A binder for this helical site had to cover exposed hydrophobic side chains while accommodating the charged groups beside them, which are costly to strip of water. The target was a ferritin-like diiron domain-containing protein from Azotobacter beijerinckii. Every structure and binding outcome here came from computation, not measurement.

Target sequence: MNGLVRCAYRRLELAHVYRDTANELYGEANTSNGGMAKFFKNKAYYEKIRANALLEMLAEAAYHNKPVGSQ

Starting antibody Fv: VH: QVHLVQSGAEVKEPGSSVTVSCKASGGTSDYYIDSWVRQAPGQGLEWMGGILRVLNLPTSAQRFQGRVTFTADESTTTVYMDLSSLRSDDTAVYYCARREIRYPNPFSGRRTIAITSWGQGTLVTVSS VL: EIVMTQSPATLSLSSGERATLSCRASRSVKTNLAWYQQKPGQAPRLLIYDASKRETGFSARFAGSGSGTEFTLTISSLQSEDSAIYYCQQNLSLLRATFGQGTKVEIK

The two are predicted to dock like this:
């Protein structure tokens, strides 16, 4: 359980790094950075999807195992 | 805590190049830029650039673009700064500096960034 | 490029006095500001991050404050070991950073 939580959080943090990098490259005047920025934006999106999938798995497991009143 | 150990002092001729190495040991940070900061004698700190390690993405301050190259060797946990076309005003102490990126709440995207570890410095002297 | 300007250049005070160091950014950096202490012959050392958060190993006598373009480092009761040069650094961007030119703190 704790390992899956850390894995999900790591995906979210990595998505933030990708997004922030993309935004900084996009703000530069060099058009060659535009393709790299799009690549990192796509990577951020996919890491967010992976994180949400892990969090949904954790929520499903917790729902089936938690005492009444914890949800 | 990460420990940063740099290569030794160098004396160089104008027009030549220098490579300074920085070996990291310890530490468990996931997101950081292995950056370089120099300090000319009696002067302040000057950020040069570095490598965002998780993306293997080098970046440099504009005044050094075309002259500086940052590289990393994952097998030895060592990063390198190569500075070319040396001039007398490149005489300085060169520090490697690990600039850590932290996300206190991973859901928010808010981050803090600071240099949390510094190497001992490498004096590079460019003779005139 | 974000220019960081520190004042005063030198601050000479007696032991026990309050030191106030100023750092100004050319545009807003929000709270993305760090302070470093550098003693002679040594590498710099992280003192404050995120404008106001003190790094482990520094006395509560050190306090950082400010946001946007105006930042202050205060040393509430100056001691001899506080004699050093203090640098602010903006960290607004992931890939770039800039330092102020430093404030030298001296004990008379």
């Amino acid at each position: 359980m704790n390992g899956l939580v850390r894995c999900a959080y790591r995906r979210l943090e990595l998505a933030h790094v990708y997004r922030d990098t993309a935004n900084e490259l996009y703000g530069e005047a060099n058009t060659s950075n535009g393709g790299m920025a799009k690549f990192f934006k796509n990577k951020a999106y996919y890491e967010k999807i992976r994180a949400n999938a892990l969090l949904e798995m954790l929520a499903e497991a917790a729902y089936h195992n938690k005492p009444v009143g914890s949800q | 805590q990460v420990h940063l150990v740099q290569s030794g002092a160098e004396v160089k001729e104008p027009g030549s190049s220098v490579t300074v190495s920085c070996k990291a040991s310890g530490g468990t940070s996931d997101y950081y830029i292995d950056s370089w900061v120099r300090q000319a004698p009696g002067q302040g700190l000057e950020w040069m650039g570095g490598i965002l390690r998780v993306l293997n993405l080098p970046t440099s301050a504009q005044r050094f673009q075309g002259r500086v190259t940052f590289t990393a060797d994952e097998s030895t946990t060592t990063v390198y700064m190569d500075l070319s076309s040396l001039r007398s005003d490149d005489t300085a102490v060169y520090y490697c500096a690990r600039r850590e990126i932290r996300y206190p709440n991973p859901f928010s995207g808010r981050r803090t960034i600071a240099i949390t570890s510094w190497g001992q410095g490498t004096l590079v002297t460019v003779s005139s | 490029e974000i220019v960081m300007t520190q004042s005063p250049a030198t601050l000479s005070l007696s032991s026990g006095e309050r030191a106030t160091l100023s750092c100004r950014a050319s545009r807003s950096v929000k709270t993305n500001l760090a302070w470093y202490q550098q003693k002679p012959g040594q590498a710099p050392r992280l003192l404050i991050y995120d404008a106001s958060k003190r790094e482990t190993g520094f006395s509560a006598r050190f306090a950082g404050s400010g946001s946007g373009t105006e930042f202050t480092l205060t040393i509430s009761s100056l001691q001899s070991e506080d004699s050093a040069i203090y640098y602010c650094q903006q960290n607004l961007s992931l890939l770039r950073a800039t330092f102020g030119q430093g404030t030298k703190v001296e004990i008379k």

Numbering ran sequentially along each chain. Residues marked heavy or light belong to the antibody, and all others to the target. Each variant was built on, and compared with, the best design so far, called the reference.

## Variant 1: Aliphatic side chains

The first variant changed heavy aspartate 34 and proline 106 to isoleucine, heavy glycine 109 to leucine, and light leucine 92 to valine. Heavy Pro106 had rested on Tyr9 and Leu12 and, like heavy Gly109, made a backbone hydrogen bond with His16. The others had no steady contact.

The predicted result was a loss of binding. Heavy Ile106 traded Tyr9 for Glu13, and heavy Leu109 reached Arg19, but heavy Phe107 left Tyr9 and Leu55, suggesting a poorly seated loop.

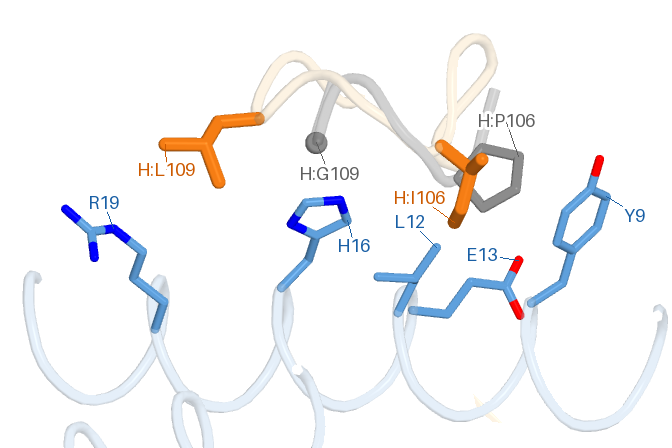
Heavy proline 106 to isoleucine and glycine 109 to leucine, old side chains gray and new orange, with target Tyr9, Leu12, Glu13, His16 and Arg19 in blue. In every panel, a dashed line is a polar contact in that particular model; some don't hold up in repeat predictions, and the text doesn't count them.

## Variant 2: A hydroxyl and a proline

Heavy tyrosine 103 went to phenylalanine and heavy proline 104 to threonine. The tyrosine had covered Glu13, His16 and Val17, while the proline had no steady partner.

This variant was expected to bind more tightly and became the reference. The ring kept its partners, heavy Phe107 gained a backbone hydrogen bond with His16, and light Leu95 reached Leu25. A less polar ring or a freer backbone could have helped.

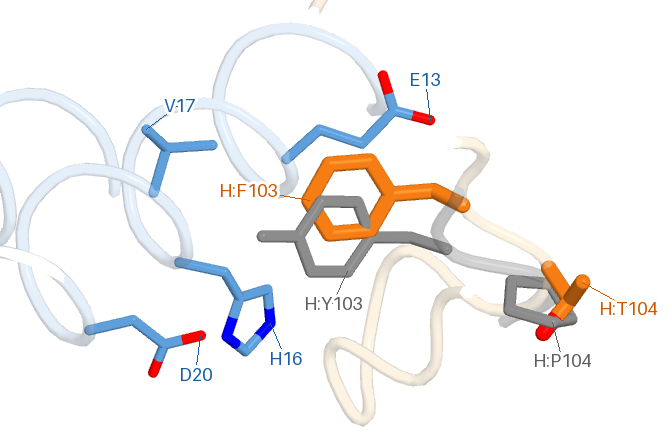
Heavy tyrosine 103 to phenylalanine and proline 104 to threonine, with target Glu13, His16, Val17 and Asp20.

## Variant 3: Across the heavy loops

Heavy tyrosine 31 went to phenylalanine, heavy leucine 52 to methionine, heavy leucine 55 to valine, and heavy phenylalanine 107 to histidine. Heavy Tyr31 had hydrogen-bonded to Glu13 and the Arg10 backbone, and heavy Leu52 had grazed Val17 and Thr21. Heavy Leu55 had covered Val17, Tyr18, Thr21 and Phe40, and heavy Phe107 had covered Tyr9 and Leu12.

In the model, this binder outbound the reference and replaced it. Heavy Phe31 lay across Arg10, Glu13, Leu14 and Val17, and heavy His107 kept Leu12. Heavy Val55 met Tyr18, Thr21 and Glu47, with a backbone hydrogen bond to Lys43, while heavy Val54 gained one to Arg50. The shorter side chain perhaps let that loop settle closer, though no substitution was isolated.

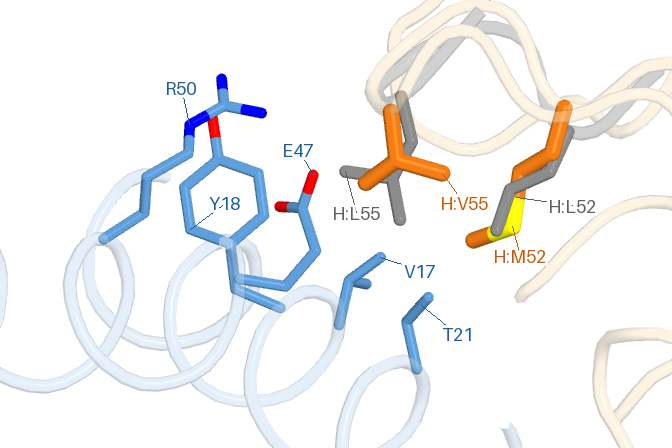
Heavy leucine 55 to valine and leucine 52 to methionine, with target Val17, Tyr18, Thr21, Glu47 and Arg50, the old binder overlaid on the new pose.

## Variant 4: Similar chemistry

Heavy serine 108, which brushed His16, went to threonine, and heavy arginine 110, without a steady contact, to lysine.

By prediction, this was probably an equally good binder, so the reference stayed. Contacts were unchanged, consistent with mild substitutions at the periphery.

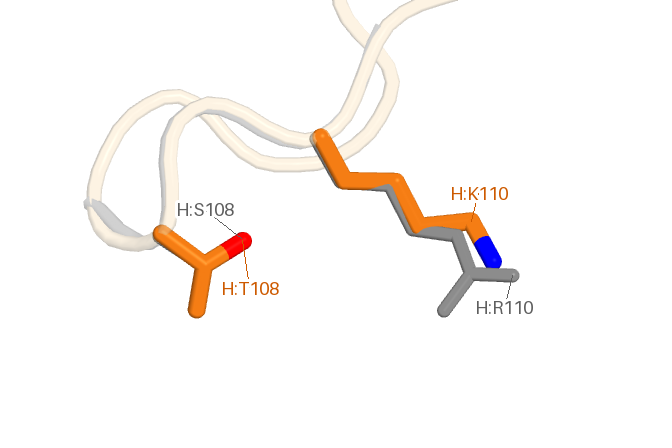
Heavy serine 108 to threonine and arginine 110 to lysine, with no target residue close enough to draw.

## Variant 5: Charge and reversions

Heavy aspartate 30, which grazed Leu14, went to arginine. Heavy phenylalanine 31 reverted to tyrosine, heavy valine 55 to leucine, and heavy histidine 107 to phenylalanine; their partners had included Arg10, Tyr18 and Leu12, respectively.

Predicted affinity declined. Heavy Arg30 put a positive charge beside Arg10, and heavy Leu55 returned to Phe40, leaving Lys43 and Glu47. Repulsion, the reversions, or both could have been responsible.

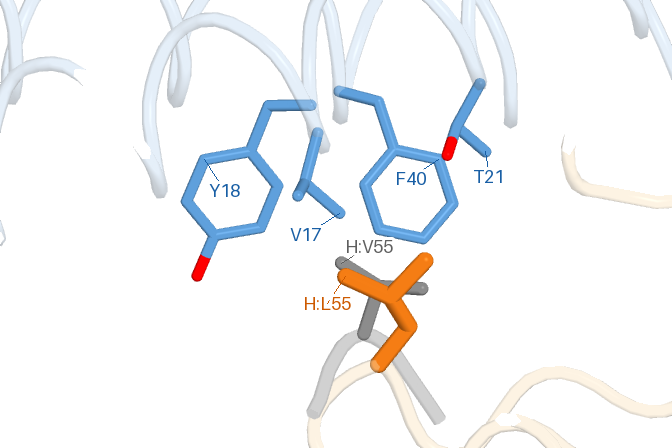
Heavy valine 55 to leucine, with target Val17, Tyr18, Thr21 and Phe40, the old binder overlaid on the new pose.

## Variant 6: Ring to amide

Heavy phenylalanine 31, lying along the helix from Arg10 to Val17, went to glutamine, and heavy serine 108, beside His16, to valine.

The computed verdict was detrimental. Heavy Gln31 only skimmed Leu14 and Val17, and heavy His107 exchanged Leu12 for a hydrogen bond with Tyr9. A flexible amide probably covered this patch less well than a ring.

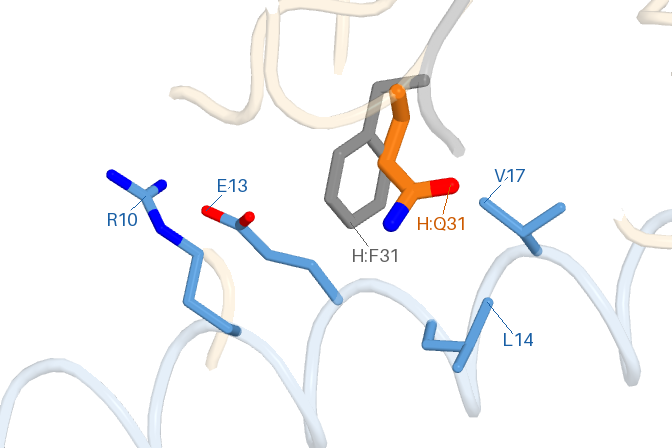
Heavy phenylalanine 31 to glutamine, with target Arg10, Glu13, Leu14 and Val17.

## Variant 7: Earlier side chains

Heavy valine 55 went to leucine, heavy phenylalanine 103 to tyrosine, heavy histidine 107 to phenylalanine, and heavy serine 108 to threonine. The valine's partners had included Lys43 and Glu47, and the others all bordered His16.

Taking these on brought a predicted loss of binding. Heavy Leu55 again left Lys43 and Glu47, heavy Phe107 lacked the His16 bond, and heavy Arg111 lost its salt bridge with Asp20. These losses plausibly outweighed a new bond from heavy Tyr103 to the Glu13 backbone.

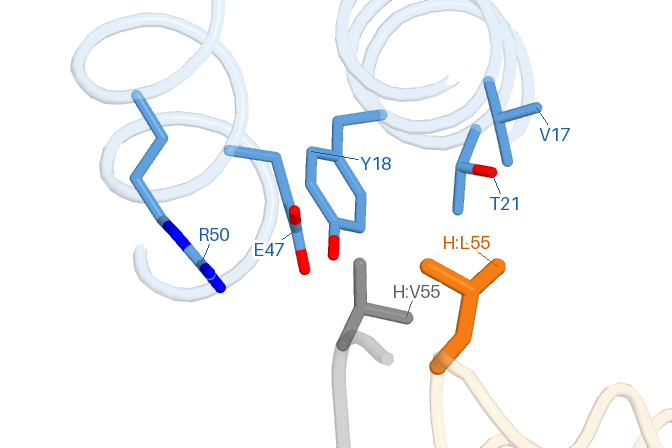
Heavy valine 55 to leucine, with target Val17, Tyr18, Thr21, Glu47 and Arg50.

## Variant 8: Paired reversions

Heavy methionine 52, grazing Val17 and Thr21, went to leucine, and heavy phenylalanine 103, against Glu13, His16 and Val17, to tyrosine.

One would have expected weaker binding from the resulting model. The tyrosine again bonded to the Glu13 backbone, but heavy Pro106 left Glu13 and the Arg50 bond disappeared. The hydroxyl may not have repaid its removal from water, although the leucine could also have contributed.

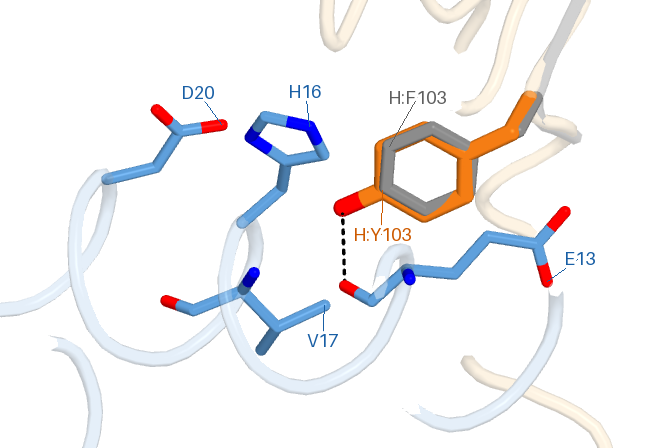
Heavy phenylalanine 103 to tyrosine, with target Glu13, His16, Val17 and Asp20.

## Variant 9: Two serines

Heavy serine 108 went to threonine and light serine 93 to glycine. They had brushed His16 and Glu24, respectively.

This binder was predicted to match the reference, which stayed. Both contacts remained marginal. Heavy Asp30 reached Arg10 and heavy Val54 lost its Arg50 bond, suggesting that bond was dispensable.

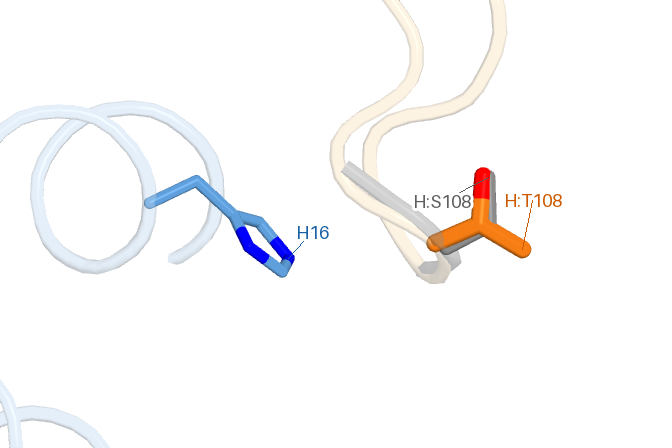
Heavy serine 108 to threonine, with target His16.

## Variant 10: Nonpolar side chains

Heavy aspartate 30 went to valine and heavy methionine 52 to phenylalanine. The former had skimmed Leu14, the latter Val17 and Thr21.

The model made this a roughly equal binder, and the reference stood. Heavy Phe52 leaned on Val17 and heavy Val30 grazed Arg10, while the Arg50 bond went. Extra hydrophobic surface here apparently offered little.

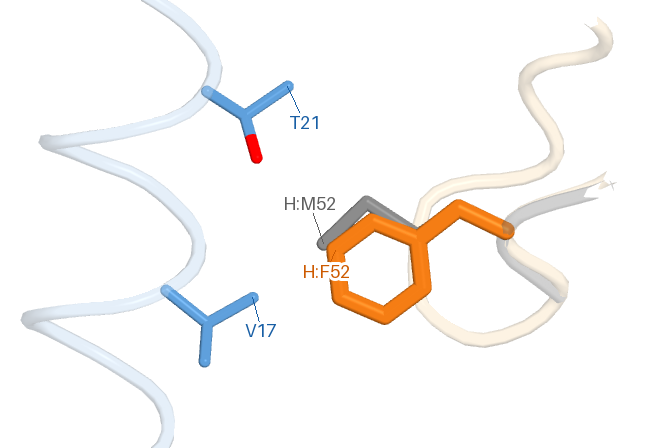
Heavy methionine 52 to phenylalanine, with target Val17 and Thr21.

## Variant 11: The second heavy loop

Heavy valine 55, against Tyr18, Thr21 and Glu47, went to methionine, and heavy leucine 57, against Leu25, to asparagine.

Predicted affinity fell steeply. Heavy Met55 added Val17 but lost the backbone bond with Lys43, while heavy Asn57 bonded to Lys43 and abandoned Leu25. Extra length at one position and lost hydrophobic cover at the other were plausible causes.

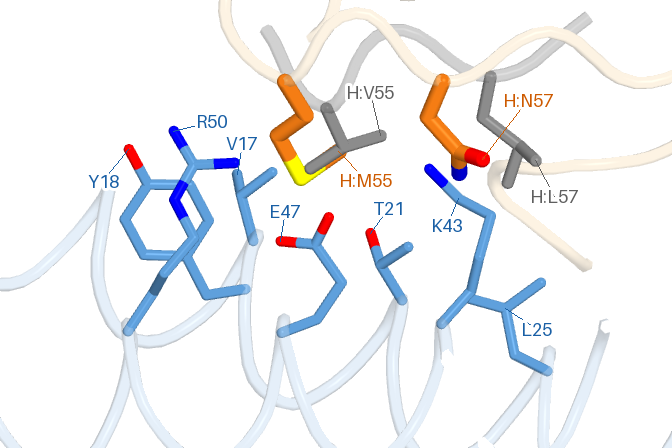
Heavy valine 55 to methionine and leucine 57 to asparagine, with target Val17, Tyr18, Thr21, Leu25, Lys43 and Glu47.

## Variant 12: Proline and aspartate

Heavy threonine 104, without a steady partner, went to proline, and heavy serine 108, brushing His16, to aspartate.

The computed verdict was strongly detrimental. Neither new residue held a contact, and heavy Gly109 lost its His16 bond. Contacts alone hardly explained so large a drop; altered loop shape might have.

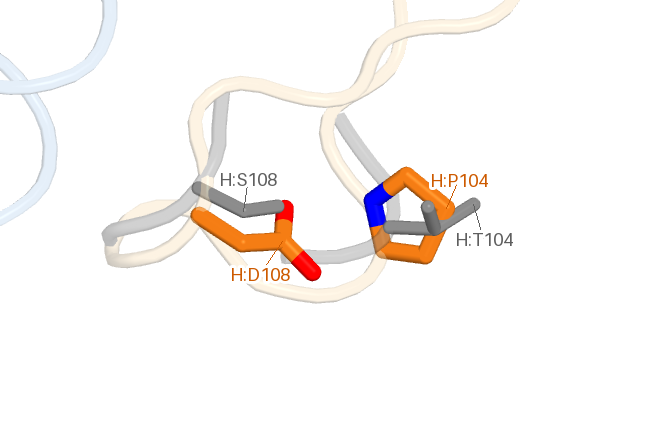
Heavy serine 108 to aspartate and threonine 104 to proline, with no target residue close enough to draw.

## Variant 13: Backbone flexibility

Heavy leucine 57 went to glycine, heavy isoleucine 101 to proline, heavy glycine 109 to leucine, and light leucine 95 to isoleucine. Both original leucines had touched Leu25, heavy Ile101 had grazed Val17, and heavy Gly109 had bonded with His16.

The result was a large predicted loss of binding. No reliable pose emerged, so disturbed loop geometry remained only a guess.

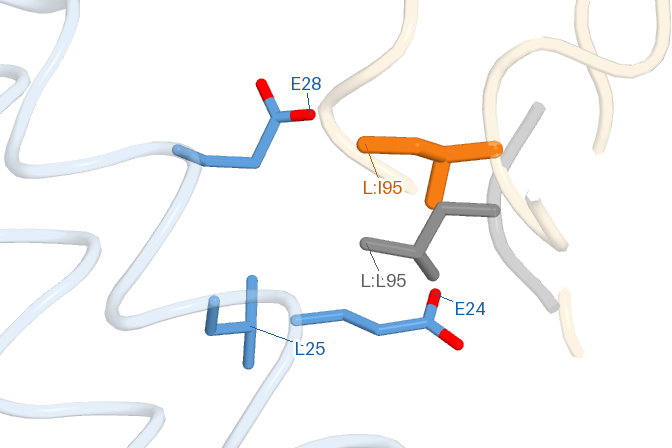
Light leucine 95 to isoleucine, with target Glu24, Leu25 and Glu28, the variant overlaid on the earlier design's pose.

## Variant 14: Side-chain branching

Heavy histidine 107 went to tyrosine, heavy serine 108 to asparagine, and light leucines 94 and 95 to isoleucine. The heavy pair had bordered His16, and the light pair had made backbone hydrogen bonds with Glu24.

This variant was expected to bind more weakly. The Glu24 bonds survived, but light Ile95 lost Leu25 and heavy Tyr107 lost the His16 bond. Either loss could have mattered.

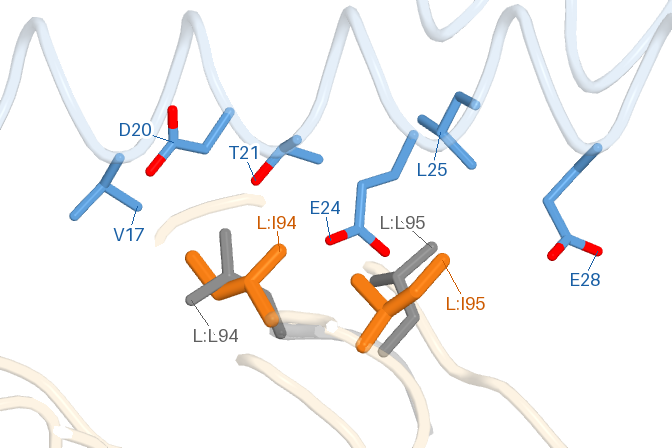
Light leucines 94 and 95 to isoleucine, with target Val17, Asp20, Glu24 and Leu25.

## Variant 15: Around His16

Heavy phenylalanine 103, covering Glu13, His16 and Val17, went to methionine, and heavy glycine 109, bonded with His16, to aspartate.

In the prediction, this binder fell far short of the reference. It could not be placed confidently, so contacts offered no explanation. Losing the flat ring or glycine's backbone freedom may have hurt.

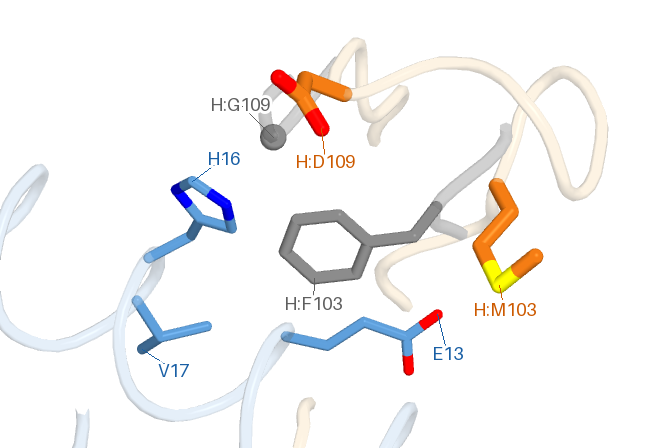
Heavy phenylalanine 103 to methionine and glycine 109 to aspartate, with target Glu13, His16 and Val17, the variant overlaid on the earlier design's pose.

## Variant 16: Redistributing charge

Heavy aspartate 30, near Leu14, went to glutamate, and light serine 93, near Glu24, to arginine. Light leucine 95, against Glu24 and Leu25, and light arginine 96, salt-bridged to Glu28, both went to tyrosine.

By prediction, this was probably the weaker binder. Heavy Glu30 paired with Arg10 and light Arg93 lay against Glu24. However, light Tyr95 left Leu25 for Thr21 and light Tyr96 lost Glu28, which apparently outweighed the gains.

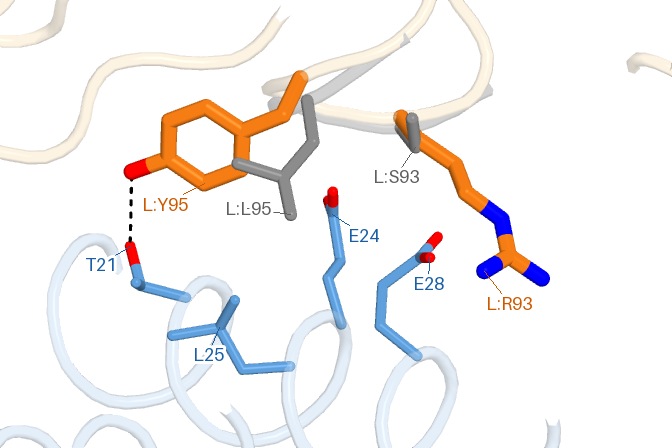
Light leucine 95 to tyrosine and serine 93 to arginine, with target Thr21, Glu24, Leu25 and Glu28.

## What the predictions favored

The best design was variant 3, carrying heavy Phe31, Met52, Val55, Phe103, Thr104 and His107. It was predicted to outbind the start, with moderate confidence in its interface.

Final sequence: VH: QVHLVQSGAEVKEPGSSVTVSCKASGGTSDFYIDSWVRQAPGQGLEWMGGIMRVVNLPTSAQRFQGRVTFTADESTTTVYMDLSSLRSDDTAVYYCARREIRFTNPHSGRRTIAITSWGQGTLVTVSS VL: EIVMTQSPATLSLSSGERATLSCRASRSVKTNLAWYQQKPGQAPRLLIYDASKRETGFSARFAGSGSGTEFTLTISSLQSEDSAIYYCQQNLSLLRATFGQGTKVEIK

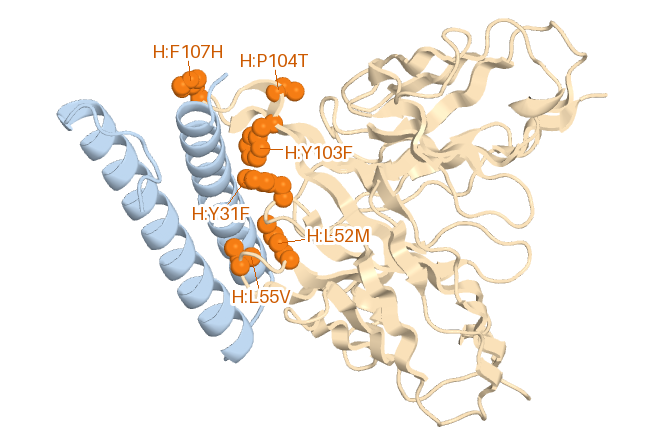
The whole final complex, target pale blue and binder pale orange, with side chains differing from the start as orange spheres.

Because substitutions always came in groups, individual preferences remained inferences. The predictions favored nonpolar rings at heavy 31 and 103 over Glu13 and Val17, compact valine at heavy 55 against Tyr18 and Thr21, and leucines at heavy 57 and light 95 over Leu25. Around this packing, they favored backbone hydrogen bonds from heavy Pro106, His107 and Gly109 to His16, and from light Leu94 and Leu95 to Glu24. Heavy Arg111 and light Arg96 supplied the charges opposite Asp20 and Glu28.

They disfavored combinations that lengthened heavy 55, restored proline at heavy 104, replaced heavy Gly109, uncovered Leu25, or set a positive charge beside Arg10.